The target is a winged helix-turn-helix transcriptional regulator from Eubacteriales, or possibly one domain of it: MKHYTLPHQHGQSMSQLVEHIPDSEDFQIIANIFKQLSDPTRIRIFWILCHCEECVINISAMMEMSSPAVAHHLRLLRSSGLIESRREGKETYYRASQSSEAQSLHHMIEQMMDISCIHGNEHHQLPTV

The starting design is a 63-residue minibinder: SPTLKDYTPEELFELVFNDEEAFEFFKRKFAKANPDVAEAFETASEPLAKMMVTFILQRAANQ

Predicted structure:
Amino acid sequence: MKHYTLPHQHGQSMSQLVEHIPDSEDFQIIANIFKQLSDPTRIRIFWILCHCEECVINISAMMEMSSPAVAHHLRLLRSSGLIESRREGKETYYRASQSSEAQSLHHMIEQMMDISCIHGNEHHQLPTV
Amino acid sequence: SPTLKDYTPEELFELVFNDEEAFEFFKRKFAKANPDVAEAFETASEPLAKMMVTFILQRAANQ
Repeated sequence: MKHYTLPHQHGQSMSQLVEHIPDSEDFQIIANIFKQLSDPTRIRIFWILCHCEECVINISAMMEMSSPAVAHHLRLLRSSGLIESRREGKETYYRASQSSEAQSLHHMIEQMMDISCIHGNEHHQLPTV
Repeated sequence: SPTLKDYTPEELFELVFNDEEAFEFFKRKFAKANPDVAEAFETASEPLAKMMVTFILQRAANQ
């Protein structure tokens, strides 16, 4: 498949690209998702759950937060459809939803981290700044 | 003239993140279309707003 880089286009091409605005229902779903992700703690919890399935206690340890504070964020993420939970024995485990929305957001977050990595090499052993 | 369907999701990401005029144009267009979207843009950091614009464009390209 070909990959295109769009040229700079001023004044004319941008309106021609978007002849059809998404449905009103789609905008409501999108607005809610991005309201939930506007909290830096919540987006980081979502990102962690894209890579593993964990209980509240372990998420709390990873985030260095209390379990009630983490549970608050988990409730909001679940109500927006970005994460799901399952029970196994006495524990509840959380993970990112397999919905197309959650997968697209995960991919985009990784793309943003790749931009940051290019500028700062976050992987590790930066020689020195 | 090209349409959104001519672009990959990655090309749309690069457009929004690398072209400030494109980002501002689409942000304004989408905020006009829906007040909940406008409200979400008010609280978003710039990186999150760019993610939001990109996400909307990618969905529009699939329609």

The binder's four helices meet a largely helical site. Its N-terminal loop and first two helices cover target L6, M14, L17 and V18. Helices 3 and 4 lie along a hydrophobic stretch including target F27, I30, A31 and F34, while helices 1 and 4 share target M108 and M112. All structures and binding effects described here come from computer prediction, not from experiments.

The first round makes E10→D. Carrying it, the binder is predicted to bind more strongly than the starting design. In helix 1, the glutamate hydrogen-bonds to target H107; the aspartate keeps that bond and adds one to target Q111. The charge is unchanged, so the shorter side chain probably just places its carboxylate better between these polar partners. D10 is kept.

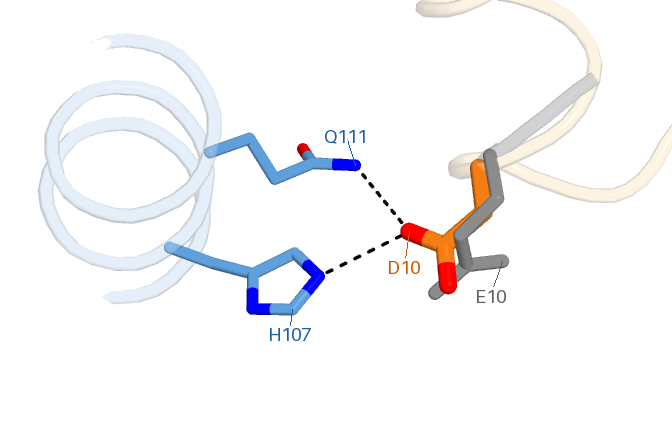
E10→D beside target H107 and Q111, with the old side chain gray, the new one orange and target residues blue. Throughout, dashed lines are the polar contacts of just the one model drawn; the text follows the consensus of the predictions, so the two can differ.

Next comes F17→Y/I56→V. Computationally, this binder binds less favorably than the best design so far. In helix 1, the tyrosine touches target I115 instead of M112. In helix 4, the smaller valine still reaches target P22, F27 and I30. Binder F13 also loses target M108, and binder A40 loses target A31. Looser hydrophobic packing may be the cost, though either mutation could be responsible. Both are dropped.

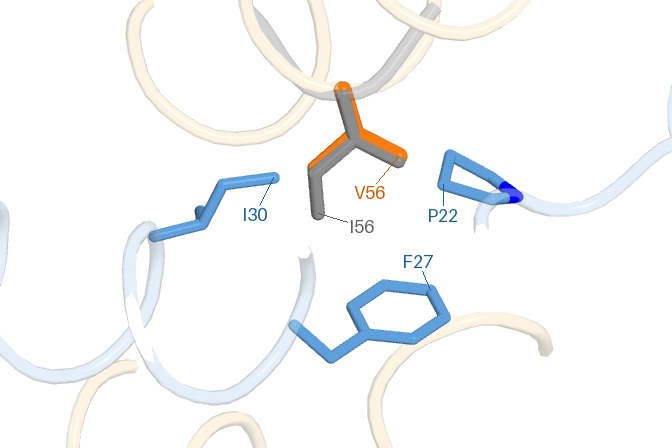
I56→V with target P22, F27 and I30.

Judged against the best design so far, L4→Y/F25→Q greatly diminishes predicted binding. In the N-terminal loop, the tyrosine keeps target L17 but trades V18 for I21. In helix 2, the phenylalanine rests against target M14 and S15, which the glutamine only grazes. A polar amide is probably a poor substitute for a ring beside methionine, and the binder's contacts with target P22, F27 and I30 thin out too. Neither mutation stays.

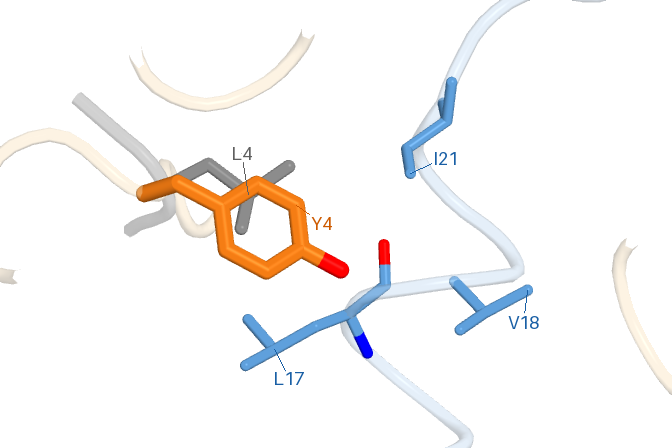
L4→Y with target L17, V18 and I21.

Round four tries K29→Q/Q58→L/R59→E, probably a much worse binder. In helix 4, R59 forms salt bridges with target D26 and E101. Glutamate forfeits these and sets a negative charge near E101, a likely source of repulsion. Binder Q29 leaves target V18 and I21 for Y4, while binder L58 settles against target M108. The set is discarded.

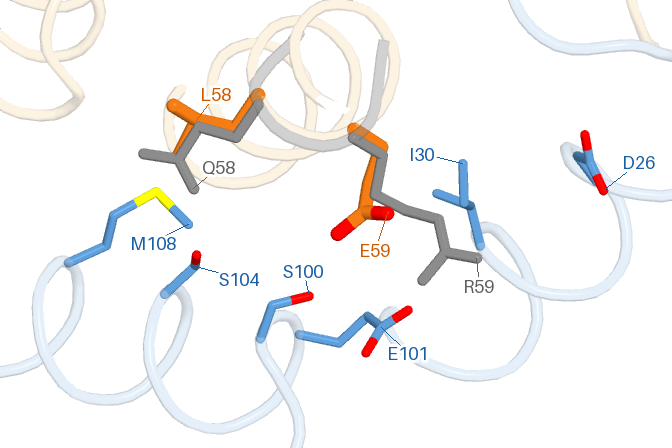
R59→E and Q58→L with target D26, I30, E101, S104 and M108.

The M51→V/F55→N variant is expected to lose a great deal of affinity. Both positions lie on helix 4, where M51 meets target F34, M108, I109 and M112, and F55 meets target I30, F34, E101, L105 and M108. The variant cannot be placed reliably on the target. A short valine and a polar asparagine presumably leave this broad hydrophobic surface unfilled. Both original residues remain.

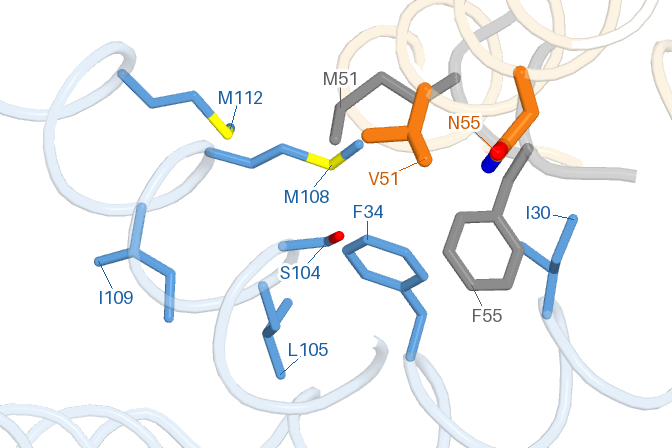
F55→N and M51→V with target I30, F34, L105, M108, I109 and M112.

With L48→M, the binder is predicted to bind about as well as the best design so far. Near the start of helix 4, methionine touches the same target residues as leucine: F34, L37 and S38. Binder M52 also picks up target A31. The spot seems to accept either of these similarly sized hydrophobic side chains, and L48 stays.

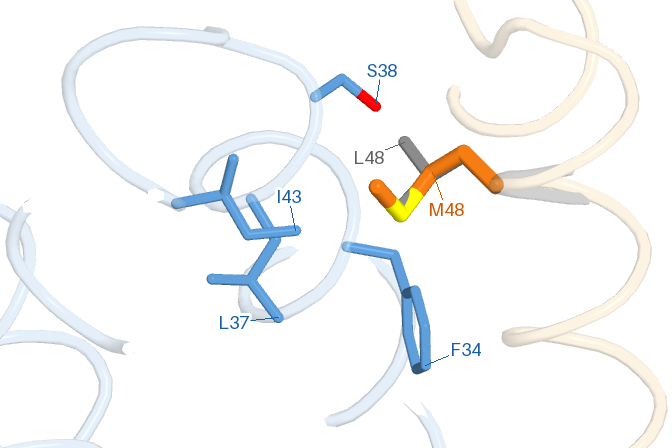
L48→M with target F34, L37 and S38.

In the modelling, T43→L/M51→N binds far less favorably than the best design so far, and no dependable complex emerges. T43, in helix 3, only brushes target S38, whereas M51 sits among target F34, M108, I109 and M112. That makes the polar asparagine the likelier culprit, although it is not tested alone. Neither mutation is kept.

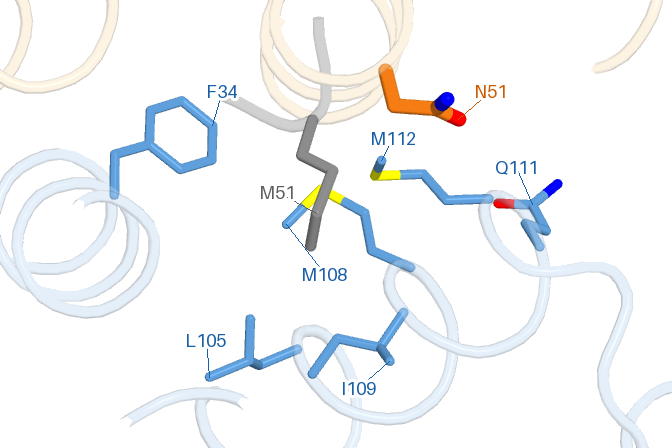
M51→N with target F34, M108, I109 and M112.

Set against the best design so far, F55→Y/L57→F/R59→L sharply reduces predicted binding. Within helix 4, Y55 keeps the phenylalanine's partners and F57 gains a firmer contact with target V18. L59 still touches target I30 but cannot form salt bridges with target D26 and E101. As in round four, losing the positive charge plausibly hurts, though the new hydroxyl at position 55 may also contribute. The mutations are set aside.

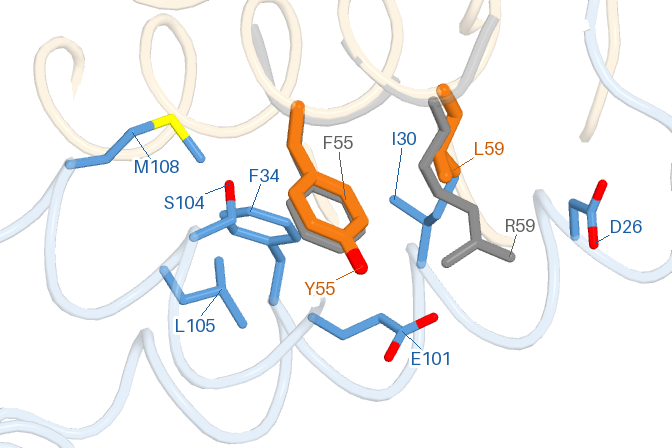
F55→Y and R59→L with target D26, I30, F34, E101 and L105.

For F13→L/E21→T/D36→N, the prediction is a much worse binder. In helix 1, F13 spans target M108, Q111, M112 and I115; leucine falls short of the last two. Binder position 21 has no lasting target contact with either residue, and position 36 only skims target Q28 and A31. The lost reach of the ring is thus the most apparent explanation. The set is not adopted.

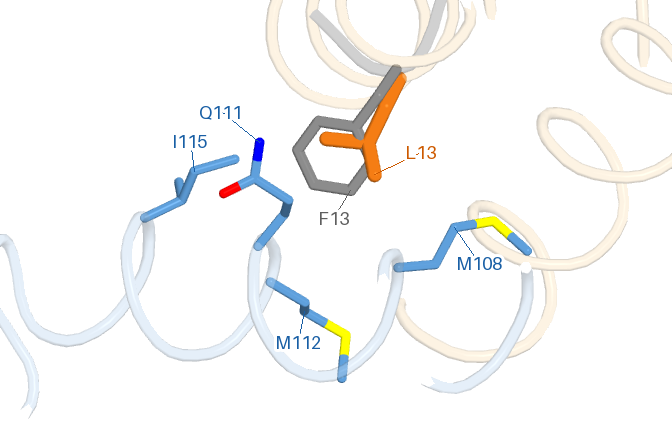
F13→L with target M108, Q111, M112 and I115.

The M52→I variant loses much of its predicted affinity. In helix 4, methionine touches target I30 and F34, while isoleucine keeps only F34. Other contacts shift: binder A40 loses target A31 and binder I56 loses target P22, while binder F30 and A60 gain target I21. Isoleucine branches close to the backbone and may disturb how the helices seat, though the contacts alone hardly explain so large a drop. M52 stays.

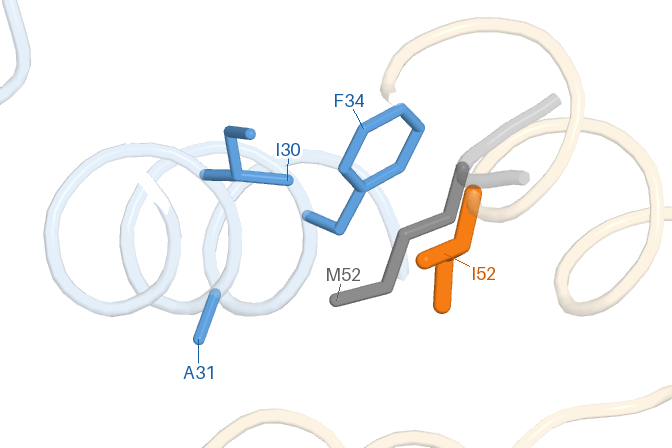
M52→I with target I30, A31 and F34.

Carrying P2→F/E21→V/A33→V, the binder is probably far weaker than the best design so far. Beforehand, P2 in the N-terminal loop touches target L17, A33 in helix 2 touches target F27, and E21 has no persistent partner. The variant's placement is too uncertain to show which mutation does the damage. All are dropped.

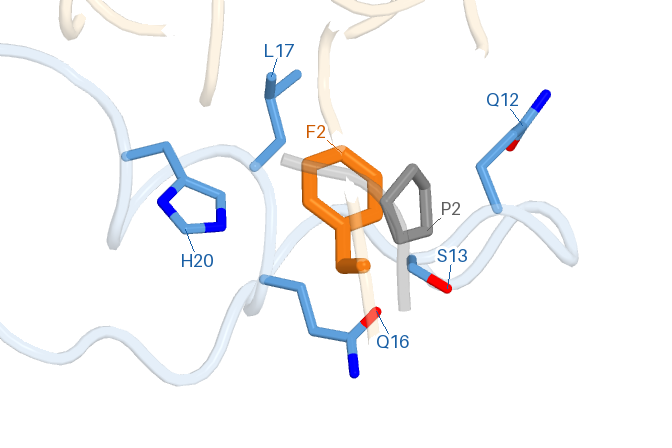
P2→F with target Q16, L17 and H20.

Computationally, F17→M/V37→I/A40→L binds more favorably than the best design so far. In helix 3, I37 extends the valine's contact with target F27 to I30 and A31, and L40 reaches beyond target A31 to F34 and K35. In helix 1, M17 keeps target M112 and adds I115. Binder L48, M51 and M52 give up some contacts, but fuller coverage of the hydrophobic surface seems to outweigh that. The mutations go forward together, with no way to divide the credit.

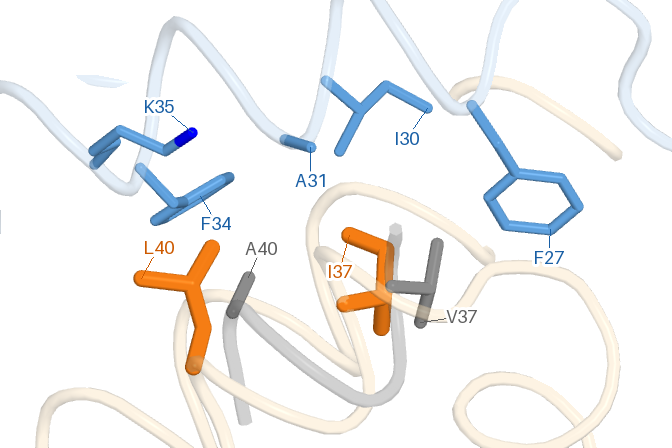
A40→L and V37→I with target F27, I30, A31, F34 and K35.

Relative to this new best design, N34→S/P47→E improves predicted binding. In the loop after helix 2, serine touches target F27 just as asparagine does. At the start of helix 4, proline scarcely reaches target M112, but glutamate lies against target M112, P127 and T128 and hydrogen-bonds to T128, including its backbone. Binder M51 also gains target F34 and P127. Securing the target's C-terminal tail is a plausible reason, although P47→E is not tried alone. Both are kept.

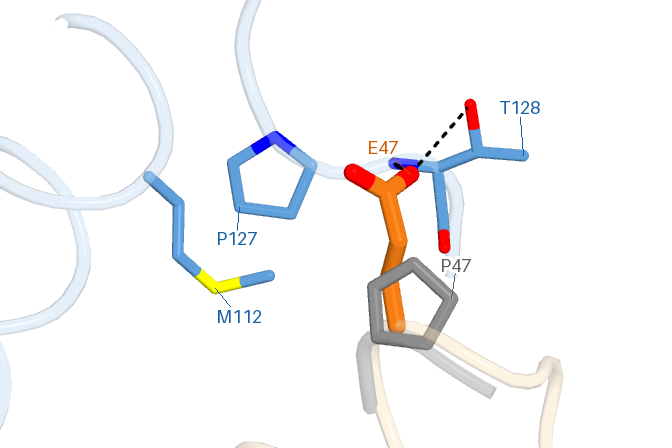
P47→E with target M112, P127 and T128.

Round fourteen brings D19→N/D36→L/I37→S, probably a far worse binder, with no trustworthy placement on the target. Before the change, loop residue D19 has no regular partner and D36 is only marginally near target Q28 and A31. I37, however, covers target F27 and A31, which a small polar serine would probably leave exposed. The set is discarded.

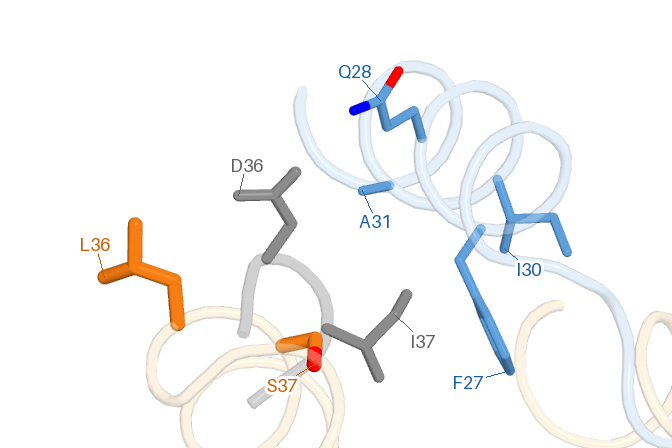
I37→S and D36→L, laid onto the earlier design's pose, with target F27, Q28, I30 and A31.

The N18→E/I37→V variant is predicted to lose affinity. Position 18 in helix 1 makes no lasting target contact either way. Valine at position 37 keeps target F27 but loses A31, and the binder's hydrogen bonds to target H10 and the T128 backbone disappear. This fits a preference for the larger isoleucine, though the added charge could also matter. Neither mutation stays.

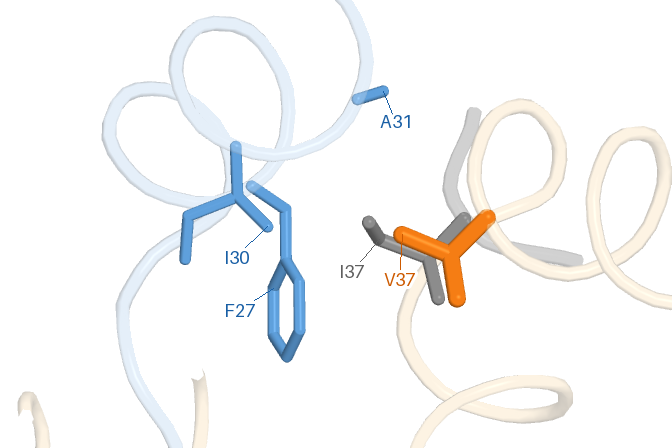
I37→V with target F27, I30 and A31.

With F13→W, the binder is expected to be much weaker than the best design so far. Phenylalanine nestles among target M108, Q111, M112 and I115, whereas the tryptophan variant finds no reliable binding position. The larger ring may simply not fit. Together with the leucine result, this suggests a spot closely matched to phenylalanine, which is retained.

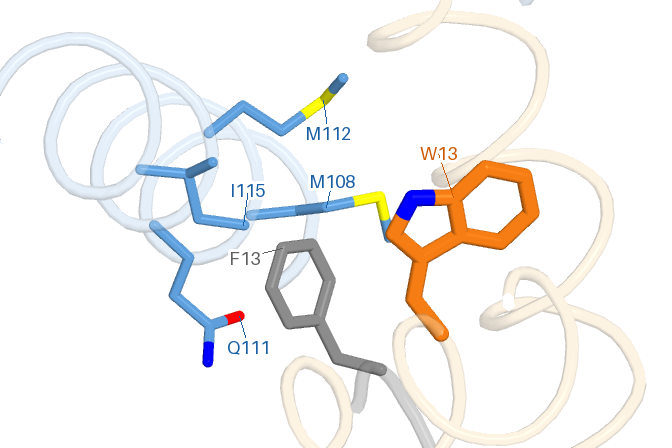
F13→W, laid onto the earlier design's pose, with target M108, Q111, M112 and I115.

In the computed comparison, L48→V binds less favorably than the best design so far. Leucine now touches target F34, S38 and V129, while valine makes only glancing contact with F34. Binder E47 also loses its hydrogen bonds to target T128, and binder M51 loses target P127. Since methionine is tolerated earlier, the position probably needs a longer side chain, which may also help hold the target's tail. L48 remains.

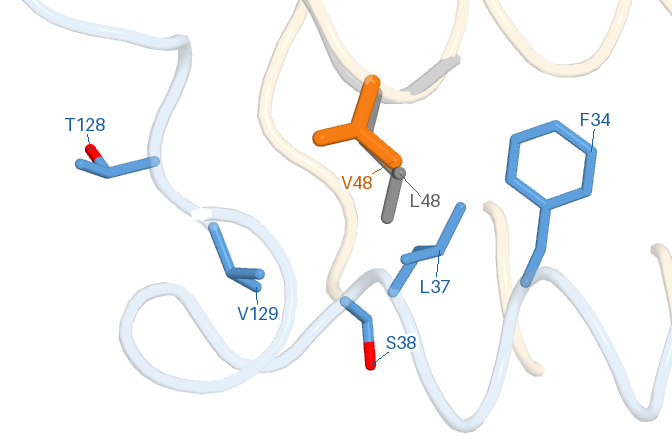
L48→V with target F34, S38, T128 and V129.

Measured against the best design so far, L4→F/F26→H/F55→H greatly lowers predicted binding. Binder F4 keeps target L17 and exchanges V18 for M14 and H20. In helix 2, H26 keeps target M14 but loses L17 and V18. H55 retains the phenylalanine's partners and adds a hydrogen bond to target E101, while the binder's hold on the tail loosens. That new bond apparently cannot offset the other changes, which put polar rings against hydrophobic surfaces. The set is dropped.

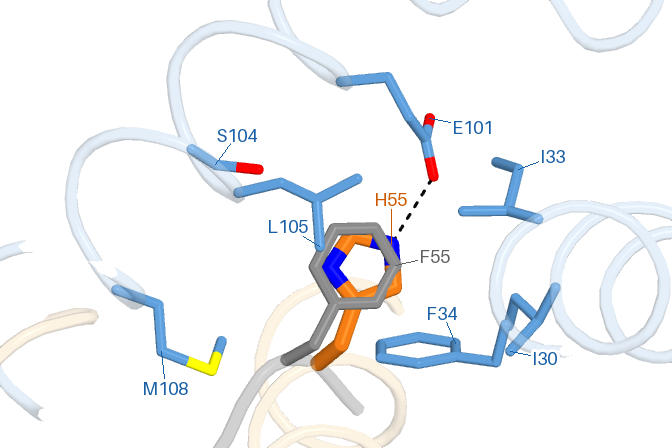
F55→H with target I30, F34, E101 and L105.

The best design overall carries E10→D/F17→M/N34→S/V37→I/A40→L/P47→E. It is predicted to bind far better than the starting design, and its interface is modelled with confidence: SPTLKDYTPDELFELVMNDEEAFEFFKRKFAKASPDIAELFETASEELAKMMVTFILQRAANQ

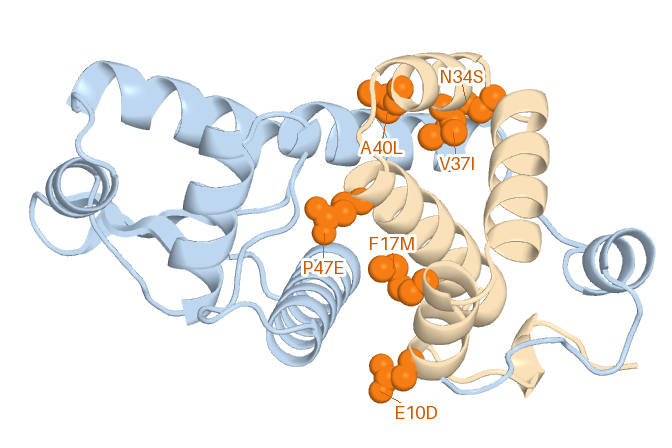
The final complex, with the target pale blue, the binder pale orange and side chains that differ from the start as orange spheres.

For this target, the predictions favor broad hydrophobic coverage with well-placed polar contacts around it. Binder L48, M51, M52 and F55 gather around target F34, with I37 and L40 extending coverage from target F27 to K35. Position 48 accepts leucine or methionine, and position 52 prefers methionine to isoleucine. F13 suits the surface between target M108 and I115, while L4, F25 and F26 cover the patch around target M14, L17 and V18. Among polar residues, the predictions favor aspartate at binder position 10 for target H107 and Q111, glutamate at 47 for target T128, and arginine at 59 for target D26 and E101.

They argue against small or polar replacements at binder positions 25, 26, 37, 51 and 55, valine at 48, resizing F13, and removing the positive charge at 59. The evidence is firmest at positions 10, 13, 48 and 52, where mutations are tried singly; the other preferences are inferred from combinations.